Biochemist: The target is ribosome-associated translation inhibitor RaiA from a Bacteroidota bacterium: MVKLNVKNLKEIDEAPAREKLTEWAEKEQQFLERLFKNYGKELTFEIIINKSSATYTVSASLNMRSKTLLMAEEDRDVLTAAHKLFDLFRQEAKKQKELERKDYLYKRKR

The starting antibody Fv, with its heavy chain (HC) and light chain (LC), is: VH: QVQLQQPGAELVKPGASVKLSCKASGYTFTDYSIHWVKQRPGRGLEWIGRIRPDNGNTAYNEKFKSKATLTVDKPSSTAYMALSSLTSADSAVYYCARIKRYYYRGFDYWGQGTTLTVSS VL: QAVVTQESALTTSPGETVTLTCRSSTGAIELGNFANWVQEKPDHLFTGLIGGVDNRFPGVPARFSGSLIGDKAALTITGGQTEDEAIYFCALLYNTARVFGGGTKLTVL

Co-folded model of the target and the binder:
């Protein structure tokens, strides 16, 4: 089970952008649910929006067993930041899950 | 063999400006933001700002917005911090440090610092 | 104007476990604060230990670990060594700005 938590959504000035970000976040949550099926730990996928001056920072985290996967991207357009971030976060989540699997198998052989 | 090379010392007079350098080597310069940190005795560490070499974007501590200007020269893998209108309060050790873009966002390597002395 | 608070000093002995804490004036420290820990040794030798709450940087001894405990970020040294005598800073991200704690002087006797 992967729980989605989006914080500071109100930092996004325009409602259509807030709605689109929420939609993309839910799609990423569904991808992570499939990726971590039978993982045996409840995961929290957290997204945090920050704005300073004309720049948005979008942060994402996932509390995996071996470490907390934690990434961020910045852009003047919040959706551009989120798109770049989610694309890389998805790739990194796959990579870290495979590293955990290999580490588990290595320890069993020992 | 990651290195952030800084000059050891700078001596300047009040009212002048100085440009401090931080030369990076041993890694892909554009993969890390460069951060600048001020240390005065008994005052701990103050974050000044950072610059992303990949796009030139900066962020500053509001306290330093009118004092510091951050730039990079990508071909030489060198970051710069210009400090203007120097006073004795600017006397400190100034560090550059790096944070990996996207991942984990913590300072992993630091320069040895430049001791700036502002004296008449 | 966030303030980050750390113990000013702690004392431990070789082989003992010690935990340093980091507190935010704005409330509970969350993952989005990207808590990180830095070690300062004489003379102004700074080394990164942990980023992203619990991610140990390459080359950092396994006795160092990071976590969130209650409202705080924590650095735990399991089986402390004499060479761990140093000043330890935490740093937190608030929006685009970072704030350092005042540092904890760890003495190992």
């Amino acid at each position: 089970m992967v729980k989605l938590n989006v914080k500071n959504l109100k930092e996004i000035d325009e409602a259509p952008a807030r709605e689109k970000l929420t939609e993309w976040a839910e799609k990423e949550q569904q991808f992570l649910e499939r990726l971590f099926k039978n993982y045996g730990k409840e995961l929290t996928f957290e997204i945090i929006i920050n704005k300073s001056s004309a720049t948005y920072t979008v942060s994402a985290s996932l509390n995996m067993r071996s470490k907390t996967l934690l990434m961020a991207e910045e852009d003047r357009d919040v959706l551009t930041a989120a798109h770049k971030l989610f694309d890389l976060f998805r790739q990194e989540a796959k990579k870290q899950k495979e590293l955990e699997r290999k580490d588990y198998l290595y320890k069993r052989k020992r | 063999q990651v290195q952030l090379q800084q000059p050891g010392a700078e001596l300047v007079k009040p009212g002048a400006s100085v440009k401090l350098s931080c030369k990076a080597s041993g890694y892909t310069f554009t993969d890390y933001s460069i951060h600048w940190v001020k240390q005065r005795p008994g005052r701990g560490l103050e974050w000044i700002g950072r610059i992303r070499p990949d796009n030139g974007n900066t962020a500053y501590n509001e306290k330093f917005k009118s004092k510091a200007t951050l730039t990079v020269d990508k071909p030489s893998s060198t970051a710069y911090m210009a400090l203007s209108s120097l006073t004795s309060a600017d006397s400190a050790v100034y560090y550059c440090a790096r944070i990996k873009r996207y991942y984990y966002r913590g300072f992993d390597y630091w320069g040895q610092g430049t001791t700036l002395t502002v004296s008449s | 104007q966030a303030v980050v608070t750390q113990e000013s000093a702690l004392t431990t002995s070789p082989g003992e476990t010690v935990t340093l804490t980091c507190r935010s004036s704005t409330g509970a420290i969350e993952l989005g604060n990207f808590a990180n820990w830095v070690q300062e040794k004489p003379d102004h030798l700074f080394t990164g230990l942990i980023g992203g709450v619990d991610n140990r940087f390459p080359g950092v001894p396994a006795r160092f670990s990071g976590s969130l405990i209650g409202d705080k970020a924590a650095l735990t040294i399991t089986g402390g060594q004499t060479e761990d005598e140093a000043i330890y800073f935490c740093a937190l991200l608030y929006n685009t700005a970072r704030v350092f704690g005042g540092g904890t002087k760890l003495t190992v006797l």

Structural biologist: Every structure and every effect of a mutation described here comes from computer prediction, not measurement.

Biochemist: Numbering each chain sequentially, the first trial combines HC R50E/R52Y/R105E with LC F34L. What do the original residues touch?

Structural biologist: The starting design has no reliable placement on the target, so I can't assign them contacts. Predicted affinity decreases with these mutations, and the placement stays uncertain. Three positive charges go and two negative ones arrive, but no single mutation can be blamed.

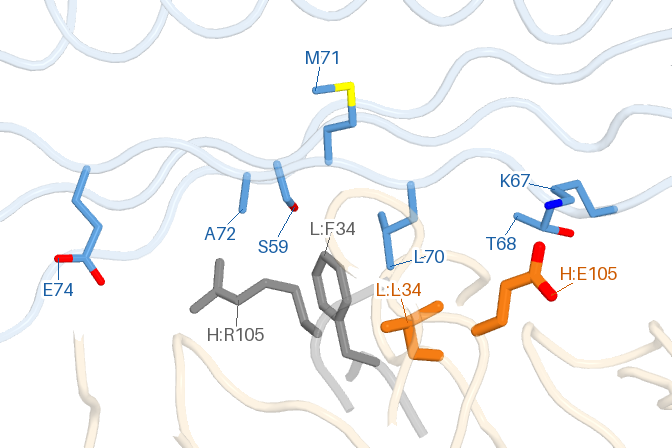
LC F34L and HC R105E near target S59, K67, T68, L70, M71, A72 and E74, with old side chains gray, new ones orange and target residues blue. Here and below, any dashes link polar atoms that lie close in one sampled model; some don't hold up in repeat predictions, and the text doesn't count them.

Biochemist: What about LC G32A/F34Y/G52E/N95D, again on the starting design?

Structural biologist: These residues span all three LC binding loops, with no known partners at this stage. The set lowers predicted affinity. Replacing two glycines could restrict the loops, but without a dependable pose that is speculation.

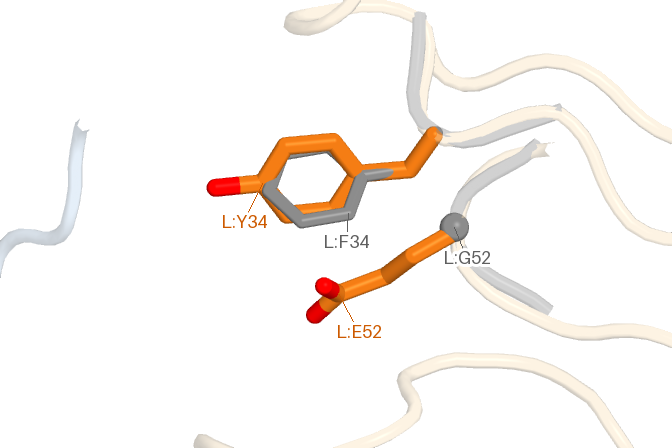
LC F34Y and G52E, with the old binder laid onto the new pose and no target residue close enough to draw.

Biochemist: And LC D54P alone?

Structural biologist: The aspartate sits in CDR-L2, its contacts unresolved. Predicted affinity falls. Proline removes both a carboxylate and a backbone NH, though the variant's pose is too uncertain to say whether either loss matters.

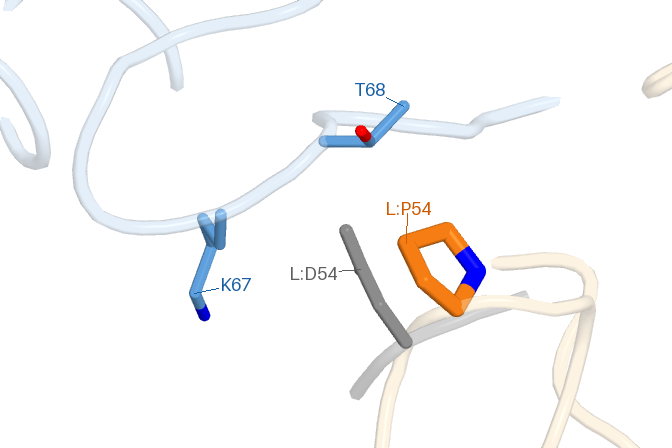
LC D54P with target K67 and T68.

Biochemist: What happens next door, with LC N55R?

Structural biologist: This asparagine has no established partner either. A long, positive arginine in its place decreases predicted affinity, and there is no trustworthy interface to explain why.

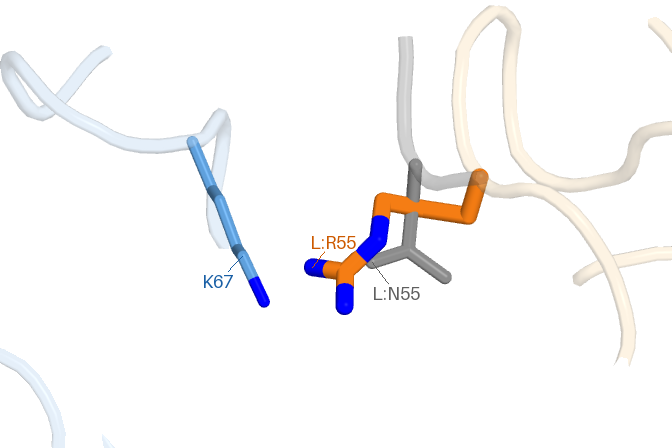
LC N55R with target K67.

Biochemist: How does LC L31Q fare?

Structural biologist: I can't place this CDR-L1 leucine against the target in the starting design. Binding is predicted to weaken with glutamine, and the pose remains unsettled. Losing a hydrophobic surface is one possible cause.

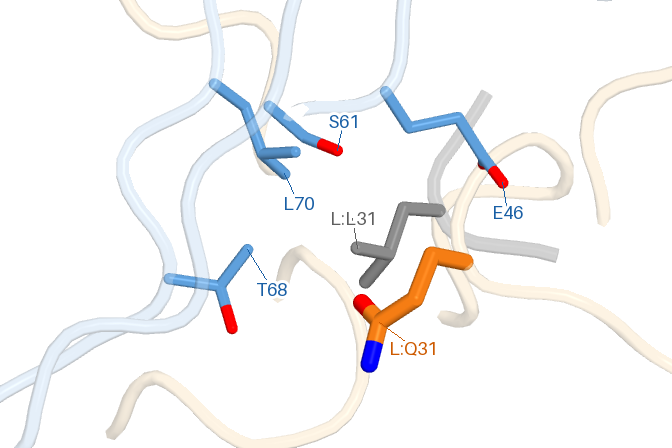
LC L31Q with target E46, S61, T68 and L70.

Biochemist: Then comes LC N95W, in CDR-L3.

Structural biologist: A small polar residue with undetermined contacts becomes a bulky aromatic one. Predicted affinity goes down. No convincing pose emerges, so I can't distinguish crowding from lost hydrogen bonding.

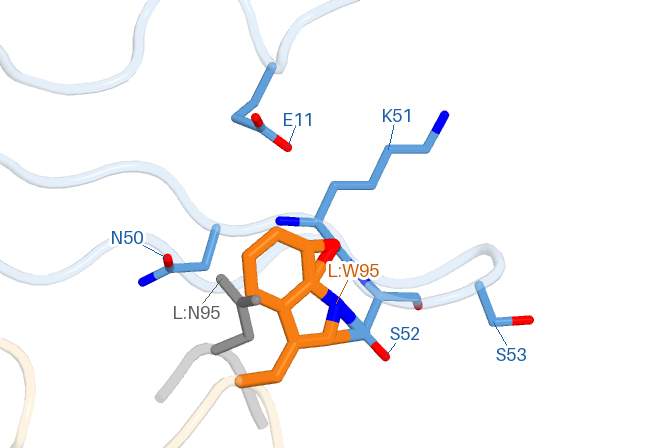
LC N95W with target E11, N50, K51, S52 and S53.

Biochemist: What does LC D54N do?

Structural biologist: It keeps roughly the shape of the aspartate, whose partners are still unknown, while removing the charge. The result is lower predicted affinity and no firm pose. Similar shape apparently isn't enough.

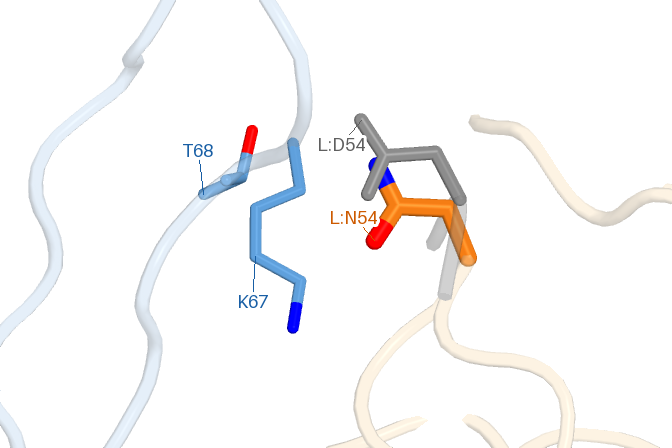
LC D54N with target K67 and T68.

Biochemist: And LC D54Q?

Structural biologist: The same unplaced aspartate becomes a neutral amide one carbon longer. Predicted affinity decreases here too, and the extra reach brings no contact I can trust.

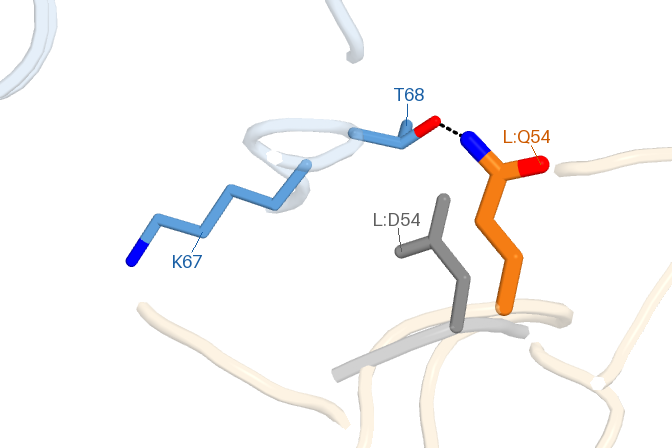
LC D54Q with target K67 and T68.

Biochemist: Suppose the charge is reversed, with LC D54K.

Structural biologist: Again there are no starting contacts to go on. Lysine reduces predicted affinity and leaves the pose unresolved. All four replacements trail aspartate, which suggests that its short, acidic side chain suits the position. The starting sequence remains the best design so far.

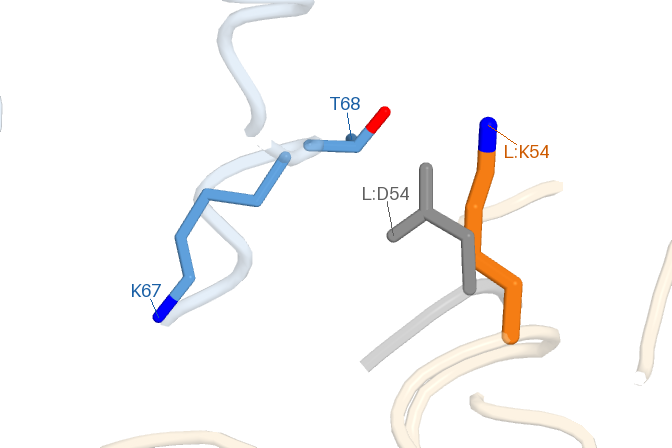
LC D54K with target K67 and T68.

Biochemist: The next trial joins HC R50M/R105P with LC L93W/R98H. What changes?

Structural biologist: Three arginines and a leucine, none with assignable contacts, are replaced. Predicted affinity increases greatly, and this becomes the best design so far.

There is now a credible pose. HC P105 in CDR-H3 rests against target L70, while LC W93 in CDR-L3 packs against target N50 and T57. HC M50 in CDR-H2 only grazes target E74, and LC H98 makes no consistent contact. The proline and tryptophan rings plausibly suit the exposed faces of the target's strands, and shedding three long, charged side chains may ease the approach. The credit belongs to the set, since no mutation is tested alone.

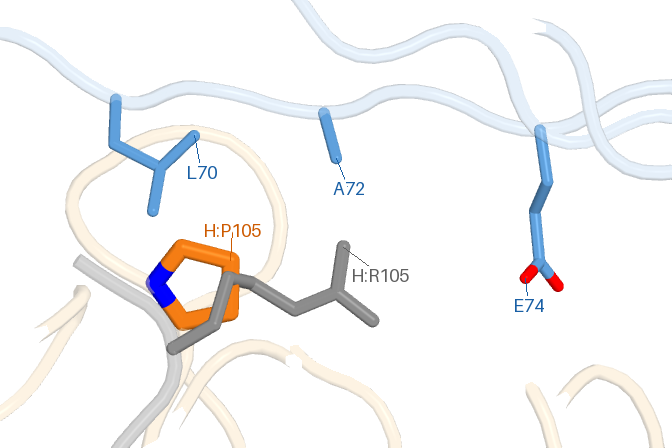
HC R105P with target L70, A72 and E74.

Biochemist: With those four carried forward, what about HC R101E?

Structural biologist: This CDR-H3 arginine makes only light contact with target A72 and E73. Predicted affinity drops sharply, and the pose is no longer reliable. A carboxylate near target E73 could be repelled, and the arginine's positive charge may matter more than its sparse contacts suggest.

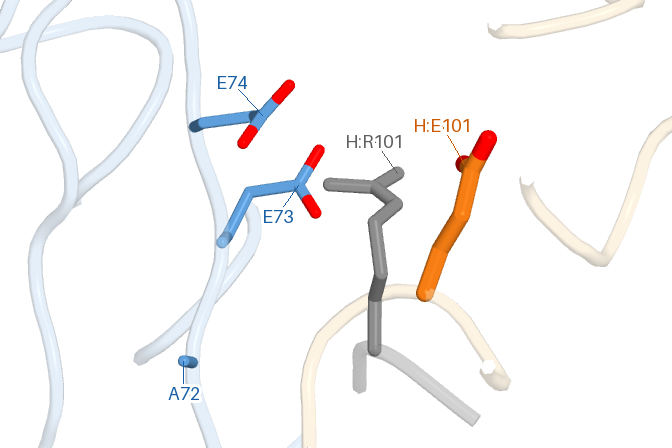
HC R101E, with the variant laid onto the earlier design's pose, beside target A72, E73 and E74.

Biochemist: How about LC D54T, on the best design so far?

Structural biologist: Here the aspartate hydrogen-bonds to both the side chain and the backbone of target T68. Threonine causes a large decrease in predicted affinity, and the binder loses its well-defined placement. A carboxylate can probably accept both bonds in a geometry that threonine's hydroxyl cannot reproduce. That is consistent with the earlier substitutions here, although those had no clear pose to check.

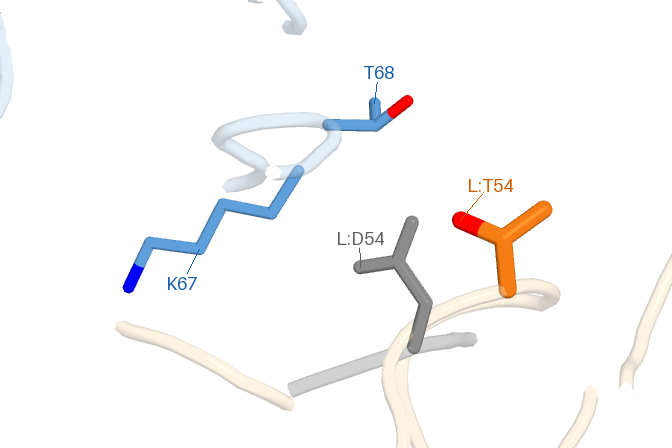
LC D54T with target K67 and T68.

Biochemist: And HC R101Q?

Structural biologist: The arginine that brushes target A72 and E73 now becomes neutral. Predicted affinity is far lower, again without a dependable pose. Glutamine adds no negative charge, so repulsion alone can't explain both replacements. More likely the site needs arginine's positive charge, its reach, or both. Neither variant is kept.

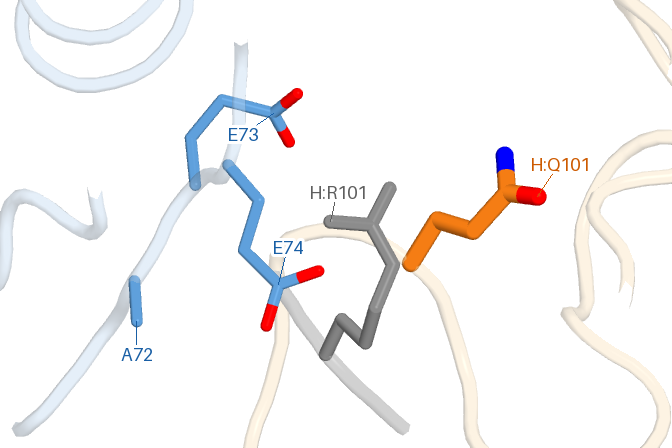
HC R101Q with target A72, E73 and E74.

Biochemist: What does LC T96G do?

Structural biologist: The threonine, in CDR-L3, packs against target S52. Predicted affinity increases with glycine, making this the best design so far. LC G96 only just reaches target S52, while elsewhere HC Y102 gains a hydrogen bond to target E73. A smaller, more flexible residue may let the binder settle differently, but the local contacts don't explain the gain.

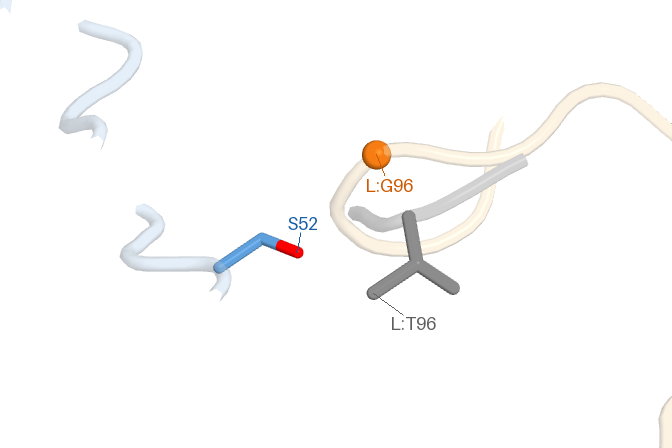
LC T96G with target S52.

Biochemist: Keeping that glycine, what about HC M50K?

Structural biologist: The methionine makes only glancing contact with target E74. Lysine raises predicted affinity and is carried forward. It forms a salt bridge with target E74, and HC Y102 gains packing against target L85. Lysine is about as long as methionine, so the benefit probably comes from putting a positive tip beside the acid. The original arginine was positive too, but it was only replaced alongside other mutations, so we can't rank it directly against lysine.

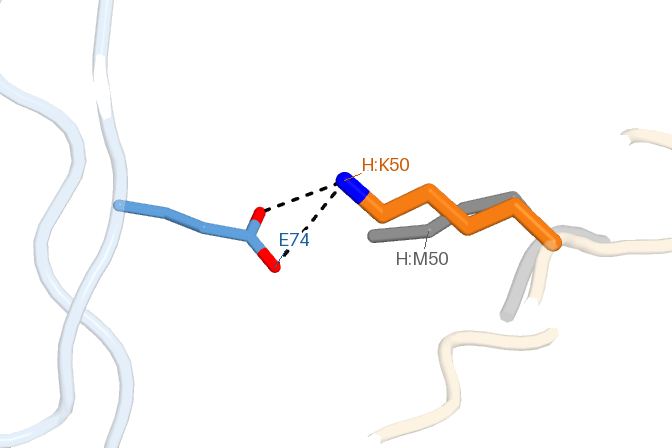
HC M50K with target E74.

Biochemist: Which design is best overall?

Structural biologist: The one carrying HC R50K/R105P and LC L93W/T96G/R98H. Its predicted affinity is far above the starting design's, and its interface is modelled with confidence: VH: QVQLQQPGAELVKPGASVKLSCKASGYTFTDYSIHWVKQRPGRGLEWIGKIRPDNGNTAYNEKFKSKATLTVDKPSSTAYMALSSLTSADSAVYYCARIKRYYYPGFDYWGQGTTLTVSS VL: QAVVTQESALTTSPGETVTLTCRSSTGAIELGNFANWVQEKPDHLFTGLIGGVDNRFPGVPARFSGSLIGDKAALTITGGQTEDEAIYFCALWYNGAHVFGGGTKLTVL

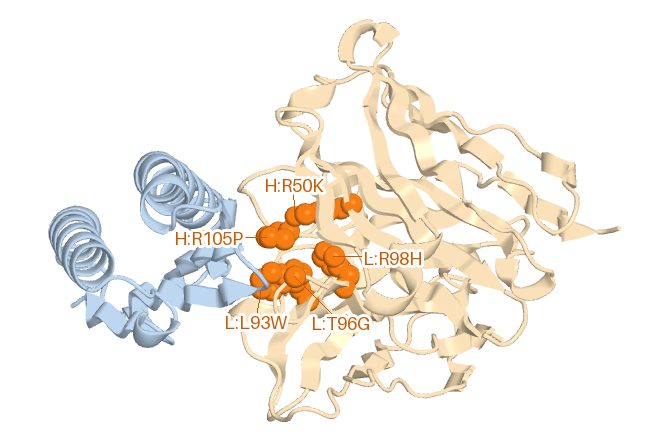
The whole final complex, with the target pale blue, the binder pale orange and side chains that differ from the start as orange spheres.

Biochemist: So what does this target want from a binder?

Structural biologist: The predictions favor long, positive side chains at the acidic pair, target E73 and E74. In the final design, HC K50 forms a salt bridge with E74, HC R101 with E73, and HC R52 with both.

They also favor aromatic residues along the target's strands and neighboring helix. HC Y102 and Y104 make backbone hydrogen bonds with target A72 and L70, respectively. HC Y102 also packs against target K84, L85 and L88, while HC Y103 lies against target M71 and E92. These tyrosines were never varied, so their value is inferred from contacts. LC F34 covers target S59, L70 and A72, and LC W93 covers target N50 and T57.

Short polar side chains supply further anchors: LC D54 bonds to target T68, and LC N95 to target N50 and the backbone of K51. LC E30 pairs with target K7, and glycine is preferred to threonine at LC 96.

Above all, the predictions argue against neutralizing or reversing the charge of HC R101 and against replacing LC D54. More tentatively, since those trials lacked a reliable pose, they disfavor glutamine at LC 31, arginine at LC 55 and tryptophan at LC 95.